# Minibinder design against a DUF2190 family protein

The target is a DUF2190 family protein from Alphaproteobacteria, possibly a single domain of it.

Target sequence: MARNIVHMPGDVITVTAPADRTAGQGVLVGTLFGVAMHDATNGSPLDILVNGVVDIAKAAGVAVTAGARVFWVPASNAVNTTATSQMNAGVAIQAAAPGDATVRIKLGAVTPSGT

Starting binder: SYNMFKRRIRRLLRLAQRKNREAKSKKEAKAYKFYANLLENLLMSVEEKGYVTEQHERFFEAMERLVNQ

Predicted structure:
């Protein structure tokens, strides 16, 4: 139903960076997915955005329709539309062409449990 | 105030957009484009709410530090 919150920047939580990250990259900690707010080296504190709307890197050659689920692929540092064992990053709120470098998504429904 | 806070967001957004245009590396450009997008979303959230919340203020302060670094 069209009651999705589309405007509020989401909660920002601090995690231990699981790898070197740069601002705007996806961050996966177990089942928690967010987007790095700043650069961090592996093992250092990193603030991540865990809900709200972001532009995120998209796999090359993949078309995304509005409303499609997108999945974070750590090996490529991008989302795609393949629903494998990859973590659900969120839902595209706009279509993205195969040649687009990014896609605009609503971050997934998983609420952080207090980190 | 509500109108003052929106002006502060817009000013920071313009700064992030300028730093994106002037960026010397792809990494820097991506960072400032990301920050500009978040500030646009913050502005829309404030406008939808009709008033400024504590969460809005905390997020803005974090963005202010990141954009001005």
């Amino acid at each position: 139903m069209a009651r999705n919150i589309v405007h509020m920047p989401g909660d920002v939580i601090t995690v231990t960076a699981p790898a070197d990250r740069t601002a705007g990259q996806g961050v996966l900690v177990g089942t928690l997915f967010g987007v790095a707010m700043h650069d961090a080296t592996n093992g250092s504190p990193l603030d991540i955005l865990v809900n709200g709307v972001v532009d995120i890197a998209k796999a090359a050659g993949v078309a995304v329709t509005a409303g499609a689920r997108v999945f974070w692929v750590p090996a490529s540092n991008a989302v795609n539309t393949t629903a494998t064992s990859q973590m659900n990053a969120g839902v595209a709120i706009q279509a993205a062409a195969p040649g687009d470098a990014t896609v605009r998504i609503k971050l997934g429904a998983v609420t952080p449990s207090g980190t | 105030s509500y109108n003052m806070f929106k002006r502060r967001i817009r000013r920071l957004l313009r700064l992030a957009q300028r730093k994106n245009r002037e960026a010397k590396s792809k990494k820097e450009a991506k960072a400032y484009k990301f920050y500009a997008n978040l500030l646009e979303n913050l502005l829309m959230s404030v406008e939808e709410k009709g008033y400024v919340t504590e969460q809005h203020e905390r997020f803005f302060e974090a963005m202010e530090r990141l954009v001005n670094q």

All structures and binding effects described here are computed, and none has been measured.

## Helices 2 and 3 beside the target's M8 and M37

The first candidate swaps two binder residues, M44E/Q55R, and is level with the starting design by the score. On helix 2, M44 only grazes target H7, and glutamate finds no lasting partner. On helix 3, Q55 rests against target M8, while arginine merely brushes the target's P9 and G10. Neither new charge finds a counterpart, and the starting design remains the parent sequence.

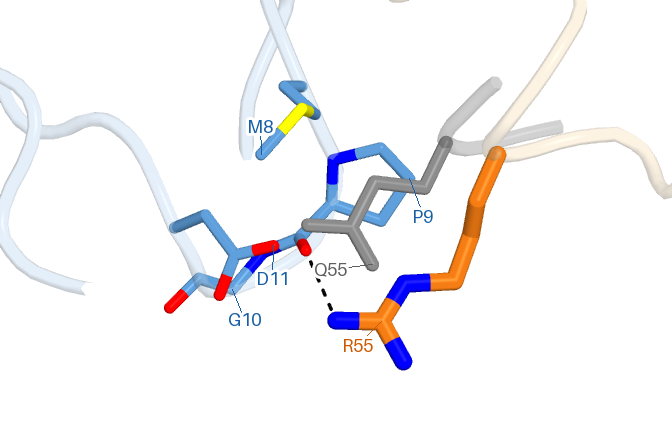
Q55R near target M8, P9, G10 and D11, with the old side chain in gray, the new one in orange and the target's residues in blue. In every panel, a dashed line is a polar contact in that particular model; the text follows the consensus of the predictions, so the two can differ.

L66A, on helix 3, is expected to reduce affinity sharply. The binder's L66 lies against target M37, as do its F34, L38 and F59. With alanine, the binder can no longer be placed reliably on the target. A methyl group is probably too short to cover its share of this hydrophobic methionine.

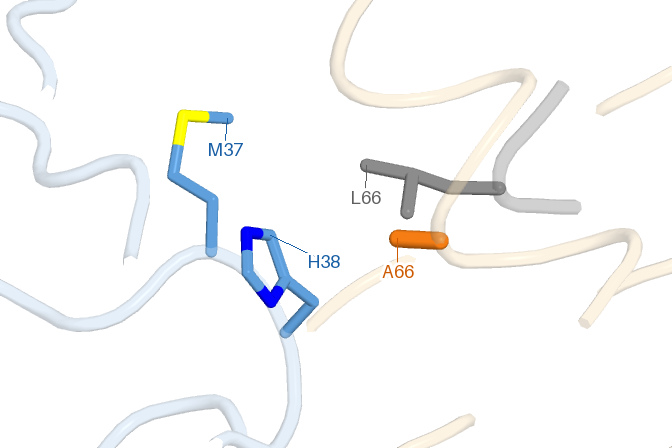
L66A beside target M37 and H38.

The helix 2 swap L38F is also far inferior by the score. L38 meets target M37 from the other helix, and phenylalanine leaves the modelled complex uncertain. Both side chains are nonpolar, so the likely difficulty is fitting a larger, rigid ring into the leucine's space.

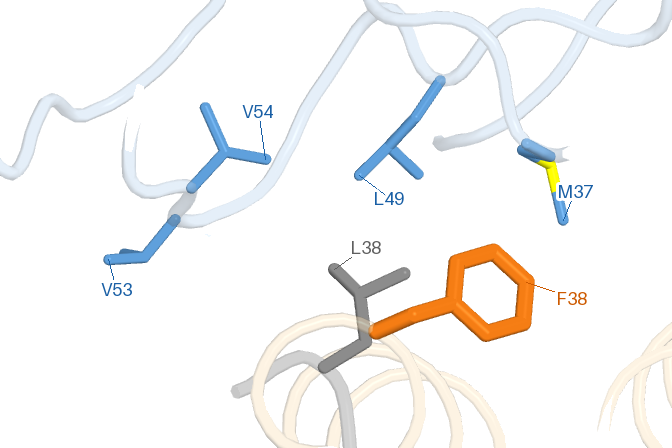
L38F among target M37, L49, V53 and V54.

S45N/E48D, toward the end of helix 2, is expected to reduce affinity. The binder's S45 sits against target M8, a contact asparagine does not keep. At position 48, neither acid engages the target consistently. The lost contact may matter, but so may the weaker helix preference of asparagine and aspartate, and the two swaps cannot be separated.

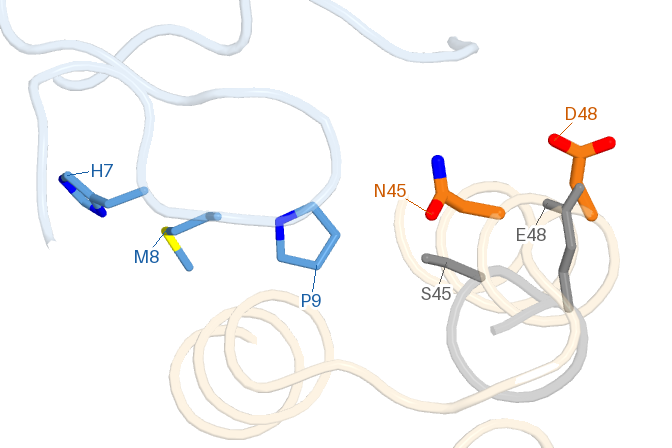
S45N/E48D near target H7, M8 and P9.

With L66I, the candidate is far inferior by the score. Leucine's contact with target M37 gives way to a complex too uncertain to interpret. Isoleucine has the same volume but branches next to the backbone. Taken with the alanine result, this suggests that position 66 needs leucine's reach and shape as well as its hydrophobicity. The parent sequence is still the starting design.

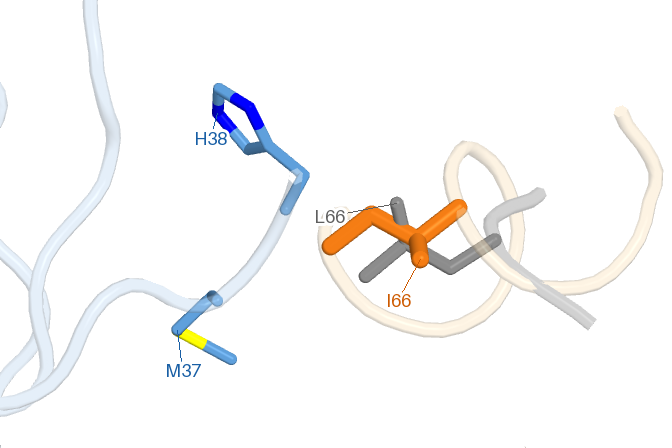
L66I beside target M37 and H38.

## The margins of the M37 patch

N37W, in the middle of helix 2, is expected to reduce affinity greatly. The binder's N37 lightly touches the target's D55 and R104, and tryptophan yields no dependable binding geometry. A large indole plausibly crowds this charged spot, so a light contact need not mean spare room.

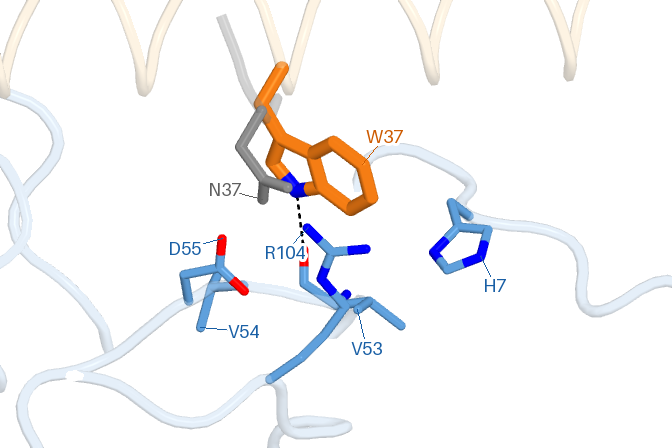
N37W near target H7, V53, V54, D55 and R104.

A62Y, on helix 3, is far superior by the score. Alanine makes no persistent contact, whereas tyrosine reaches the target's V12, M37 and D47 and hydrogen-bonds to D47. Its chemistry appears well matched, with a ring for the nonpolar surface and a hydroxyl for the acid beside it.

The neighbouring contacts adjust too. The binder's Q55 and H56 move from target M8 to P9, its S45 gains a hydrogen bond to the backbone of target H7, and its F59 leaves target V12. This candidate becomes the parent sequence.

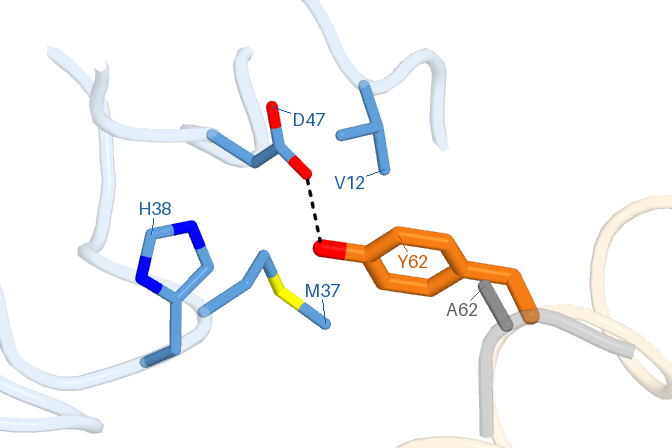
A62Y with target V12, M37, H38 and D47.

For K27F/L38Y, both on helix 2, the expectation is a large reduction in affinity. In the parent sequence, K27 lies against target T22 and forms a salt bridge with target D39, while L38 covers target M37. The candidate has no trustworthy modelled complex. Phenylalanine cannot make the salt bridge, but the earlier L38F result suggests that a ring at position 38 could account for the loss by itself.

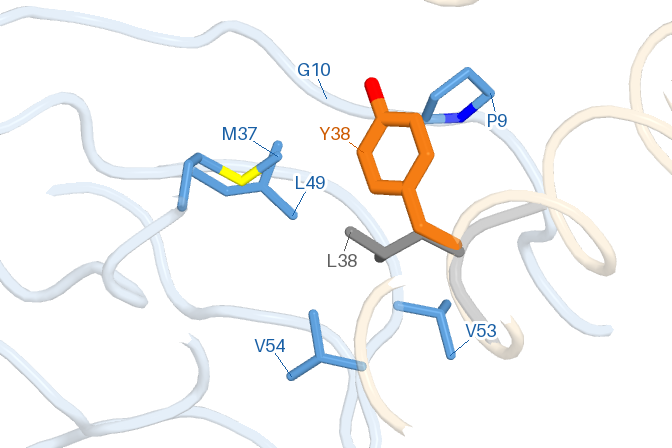
L38Y among target P9, G10, M37, L49, V53 and V54.

A31W/M44N is inferior to the parent sequence by the score. Where the binder's A31 just skims target A23, tryptophan lies against the target's A23 and D39 and hydrogen-bonds to D39. Farther along helix 2, M44 rests on target H7, and asparagine gives that up. The new contacts do not yield a net gain, though either swap could be responsible for the decline.

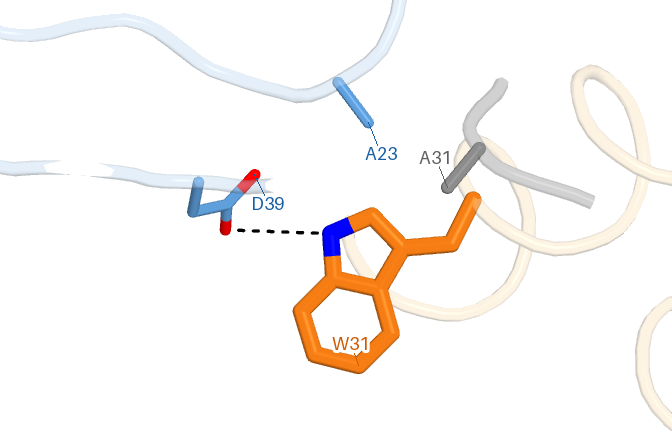
A31W beside target A23 and D39.

## The target's P9 loop and A23

F59V, on helix 3, is expected to reduce affinity. The binder's F59 lies against target P9, and valine touches both M8 and P9 of the target. However, the binder's Q55 and H56 lose their contact with that proline, and its S45 loses the hydrogen bond to target H7. The larger ring may hold this end of the binder in a position that suits its neighbours.

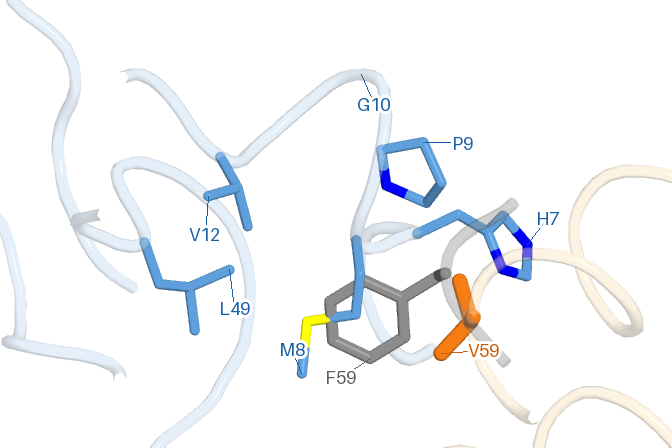
F59V near target H7, M8, P9, G10, V12 and L49.

Q55R, now on its own, leaves the score essentially unchanged. The binder's glutamine rests on target P9, while arginine hydrogen-bonds to that residue's backbone and forms a salt bridge with target D11. These bonds may only repay the cost of taking a flexible, charged side chain out of water. The parent sequence keeps Q55.

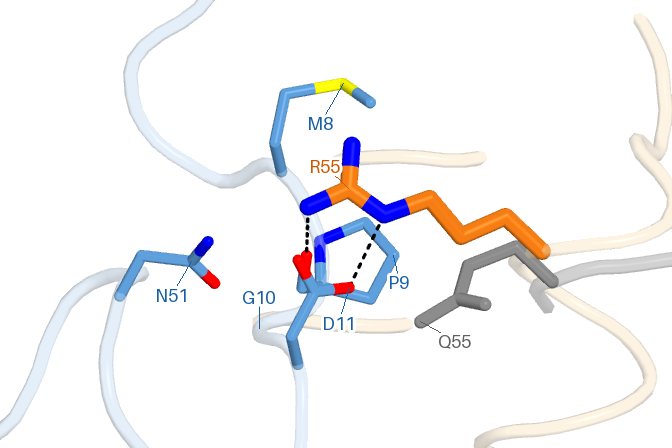
Q55R near target M8, P9, G10, D11 and N51.

The helix 2 swap Y35V is expected to reduce affinity substantially. The binder's Y35 lies against target A23 and hydrogen-bonds to the backbone of target M37, and valine does neither. New contacts from the binder's F59 to target V12 and its M63 to target M37 do not compensate. The position seems to need tyrosine's length and polar tip.

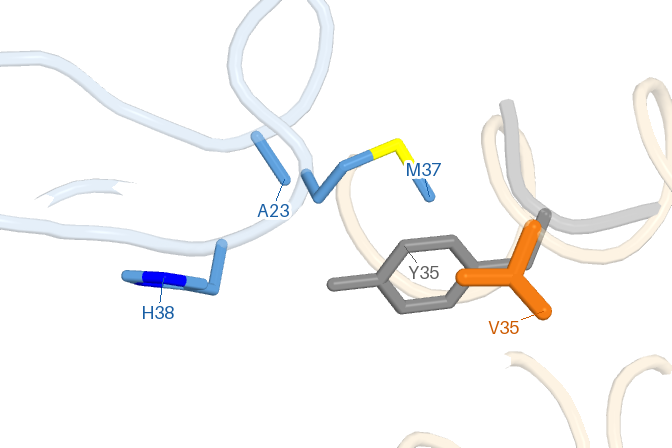
Y35V near target A23, M37 and H38.

By the score, A31L is inferior. Leucine makes no more than alanine's glancing contact with target A23. The binder's F59 gains target V12, but its K27 loses target T22, and its M44 contact and S45 hydrogen bond with target H7 both go. The added hydrophobic bulk apparently disturbs the seating of helix 2 without covering useful surface.

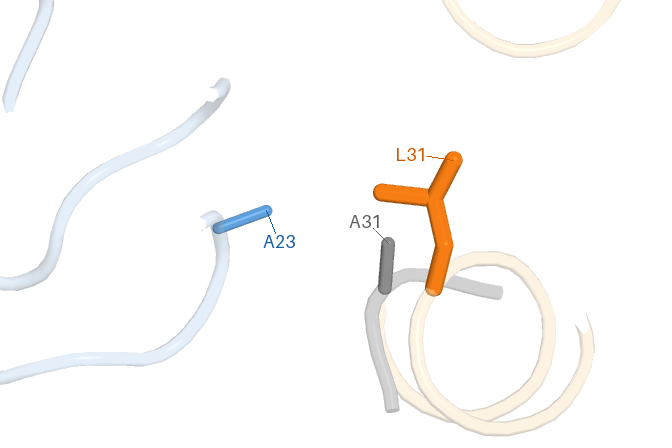
A31L beside target A23.

L42F, also on helix 2, is expected to leave affinity about where it was. Leucine touches target P9, whereas phenylalanine has no regular partner, and the binder settles in a different position. Its N41 gains side contact with target V53 and its Y62 reaches target P9. Meanwhile, its M44 contact and S45 hydrogen bond with target H7 disappear, as does its Q55 contact with target P9. Gains and losses seem to balance, and L42 stays.

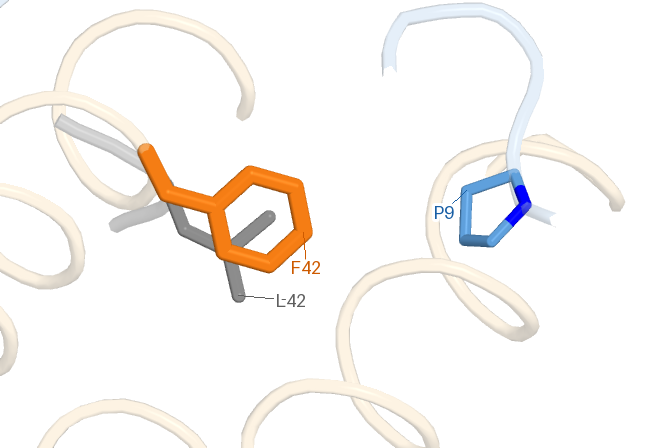
L42F beside target P9.

F59L/M63L, on helix 3, comes out inferior by the score. Position 59 trades its contact with target P9 for faint ones with the target's D11 and L49, and position 63 only brushes target M37 with either residue. The binder's L38 and N41 gain contact with the target's V54 and V53, respectively, but its M44, S45 and Q55 lose the same interactions as with L42F. The result fits the valine evidence for a ring at position 59, although M63L may contribute. The parent sequence still carries only A62Y.

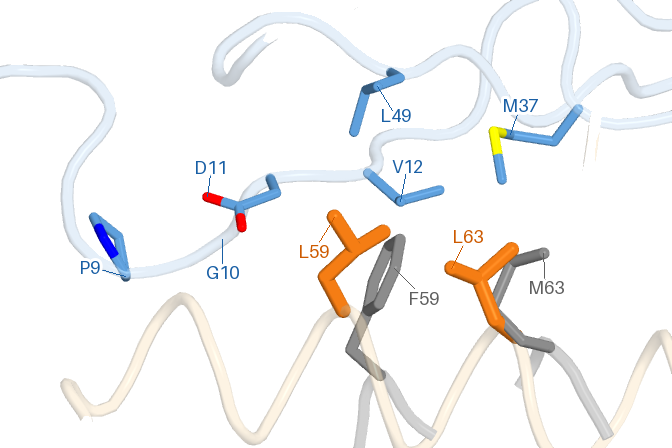
F59L/M63L near target P9, G10, D11, V12, M37 and L49.

## Along helix 2 and across to helix 3

K27N/M44R is comparable to the parent sequence by the score. Asparagine at binder position 27 keeps the contact with target T22 but drops the salt bridge to target D39. Arginine at position 44 leaves target H7 and brings its positive charge near that of target R104, and the binder's S45 loses its hydrogen bond to target H7. The contacts would suggest a decline and do not explain the tie, but the salt bridge looks dispensable. Neither swap is kept.

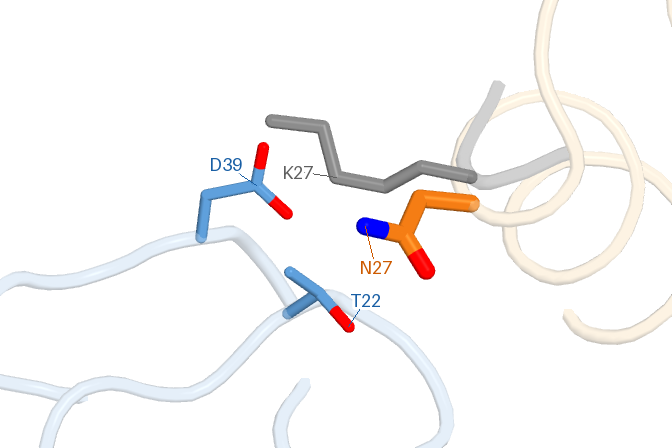
K27N beside target T22 and D39.

A31K/S45E is expected to enhance affinity. Lysine at binder position 31 makes a fuller contact with target A23 than alanine does, presumably through its flexible hydrocarbon stem. Glutamate at position 45 gives up serine's contact and backbone hydrogen bond with target H7, and only grazes target V6. These changes explain the gain poorly, and neither swap is tested alone. General charge effects or glutamate's greater helix preference could play a part. Both swaps join A62Y in the parent sequence.

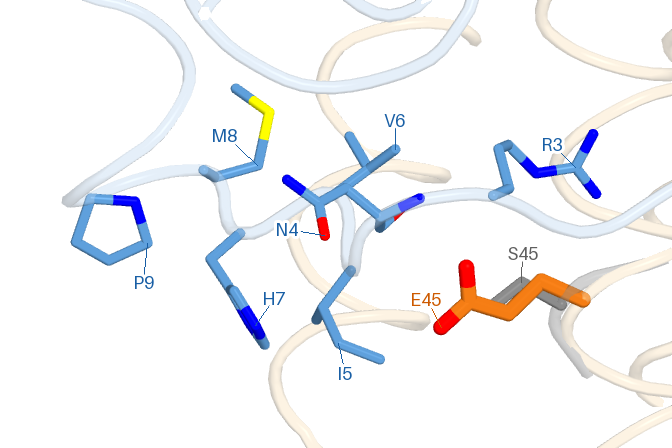
S45E near target R3, N4, I5, V6, H7, M8 and P9.

Y35L/Y62F is far inferior by the score. Leucine at binder position 35 loses the hydrogen bond to the backbone of target M37 and hardly reaches that residue. Phenylalanine at position 62 still lies against the target's V12, M37 and D47, but has no hydroxyl to bond with D47. The two hydrogen bonds probably matter, at least together. Since Y35V alone is already very costly, this candidate cannot establish what the Y62 hydroxyl is worth.

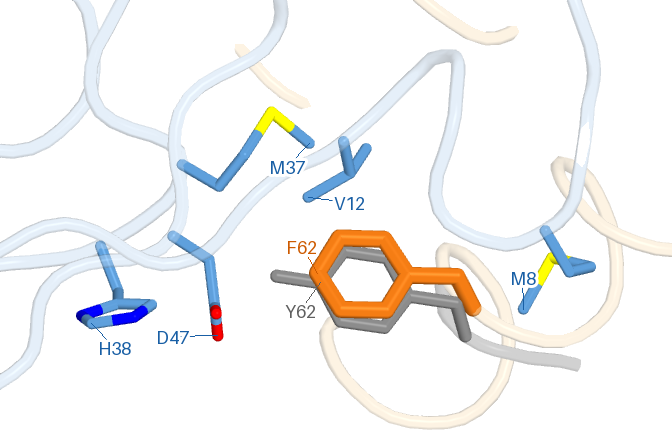
Y62F with target M8, V12, M37, H38 and D47.

L42E/M63R is expected to reduce affinity by a wide margin. In the current parent sequence, L42 has no consistent target contact, and glutamate adds none. Arginine at binder position 63, like methionine, only skims target M37, yet the binder as a whole moves on the target. Direct contacts do not account for the loss. One possibility is that the two charges disturb nonpolar packing between the binder's helices. The parent sequence is retained.

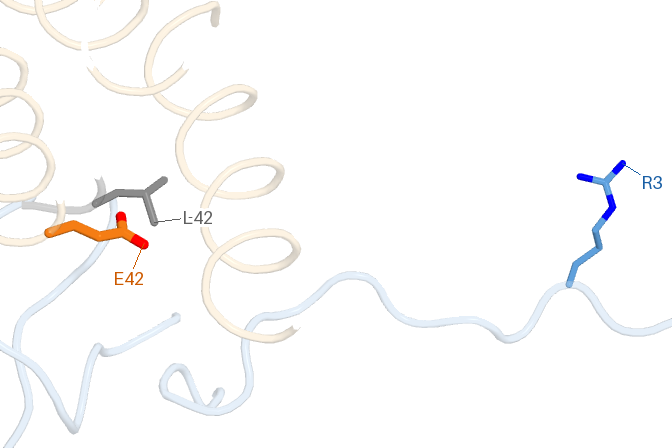
L42E with target R3.

## What the target wants from a binder

The best design carries A31K/S45E/A62Y. It is far superior to the starting design by the score, and its interface is predicted with confidence.

Final binder: SYNMFKRRIRRLLRLAQRKNREAKSKKEAKKYKFYANLLENLLMEVEEKGYVTEQHERFFEYMERLVNQ

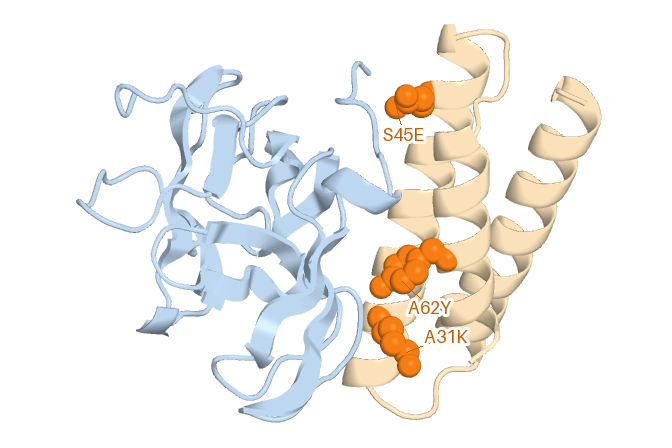
The final complex, with the target in pale blue, the binder in pale orange and the side chains that differ from the start as orange spheres.

The predictions favor a closely fitted hydrophobic surface around target M37, built from the binder's F34, L38, Y62 and L66. Leucine is preferred at positions 38 and 66, while F34, which also covers the target's A23, G24 and V35, is untested. They also favor two tyrosines, with binder Y35 bonding to the backbone of target M37, and binder Y62 covering target V12 and bonding to target D47. Tyrosine at position 62 is the only gain traceable to a single swap.

Around this centre, the models favor a compact polar residue at binder position 37, where asparagine bonds to target D55 in the final complex. The binder's N41, never varied, bonds to the backbone of target V53. Phenylalanine is preferred at binder position 59, where it ends up against target V6, and K31 and E45 are supported as a pair. Binder positions 27, 44 and 55 tolerate some substitutions, and an extra salt bridge from position 55 brings no predicted benefit.

The predictions argue against rings at binder positions 37 and 38, alanine or isoleucine at 66, and aliphatic replacements for Y35 or F59. They also disfavor leucine at 31 and charging positions 42 and 63 together, even though those two residues make little direct contact with the target.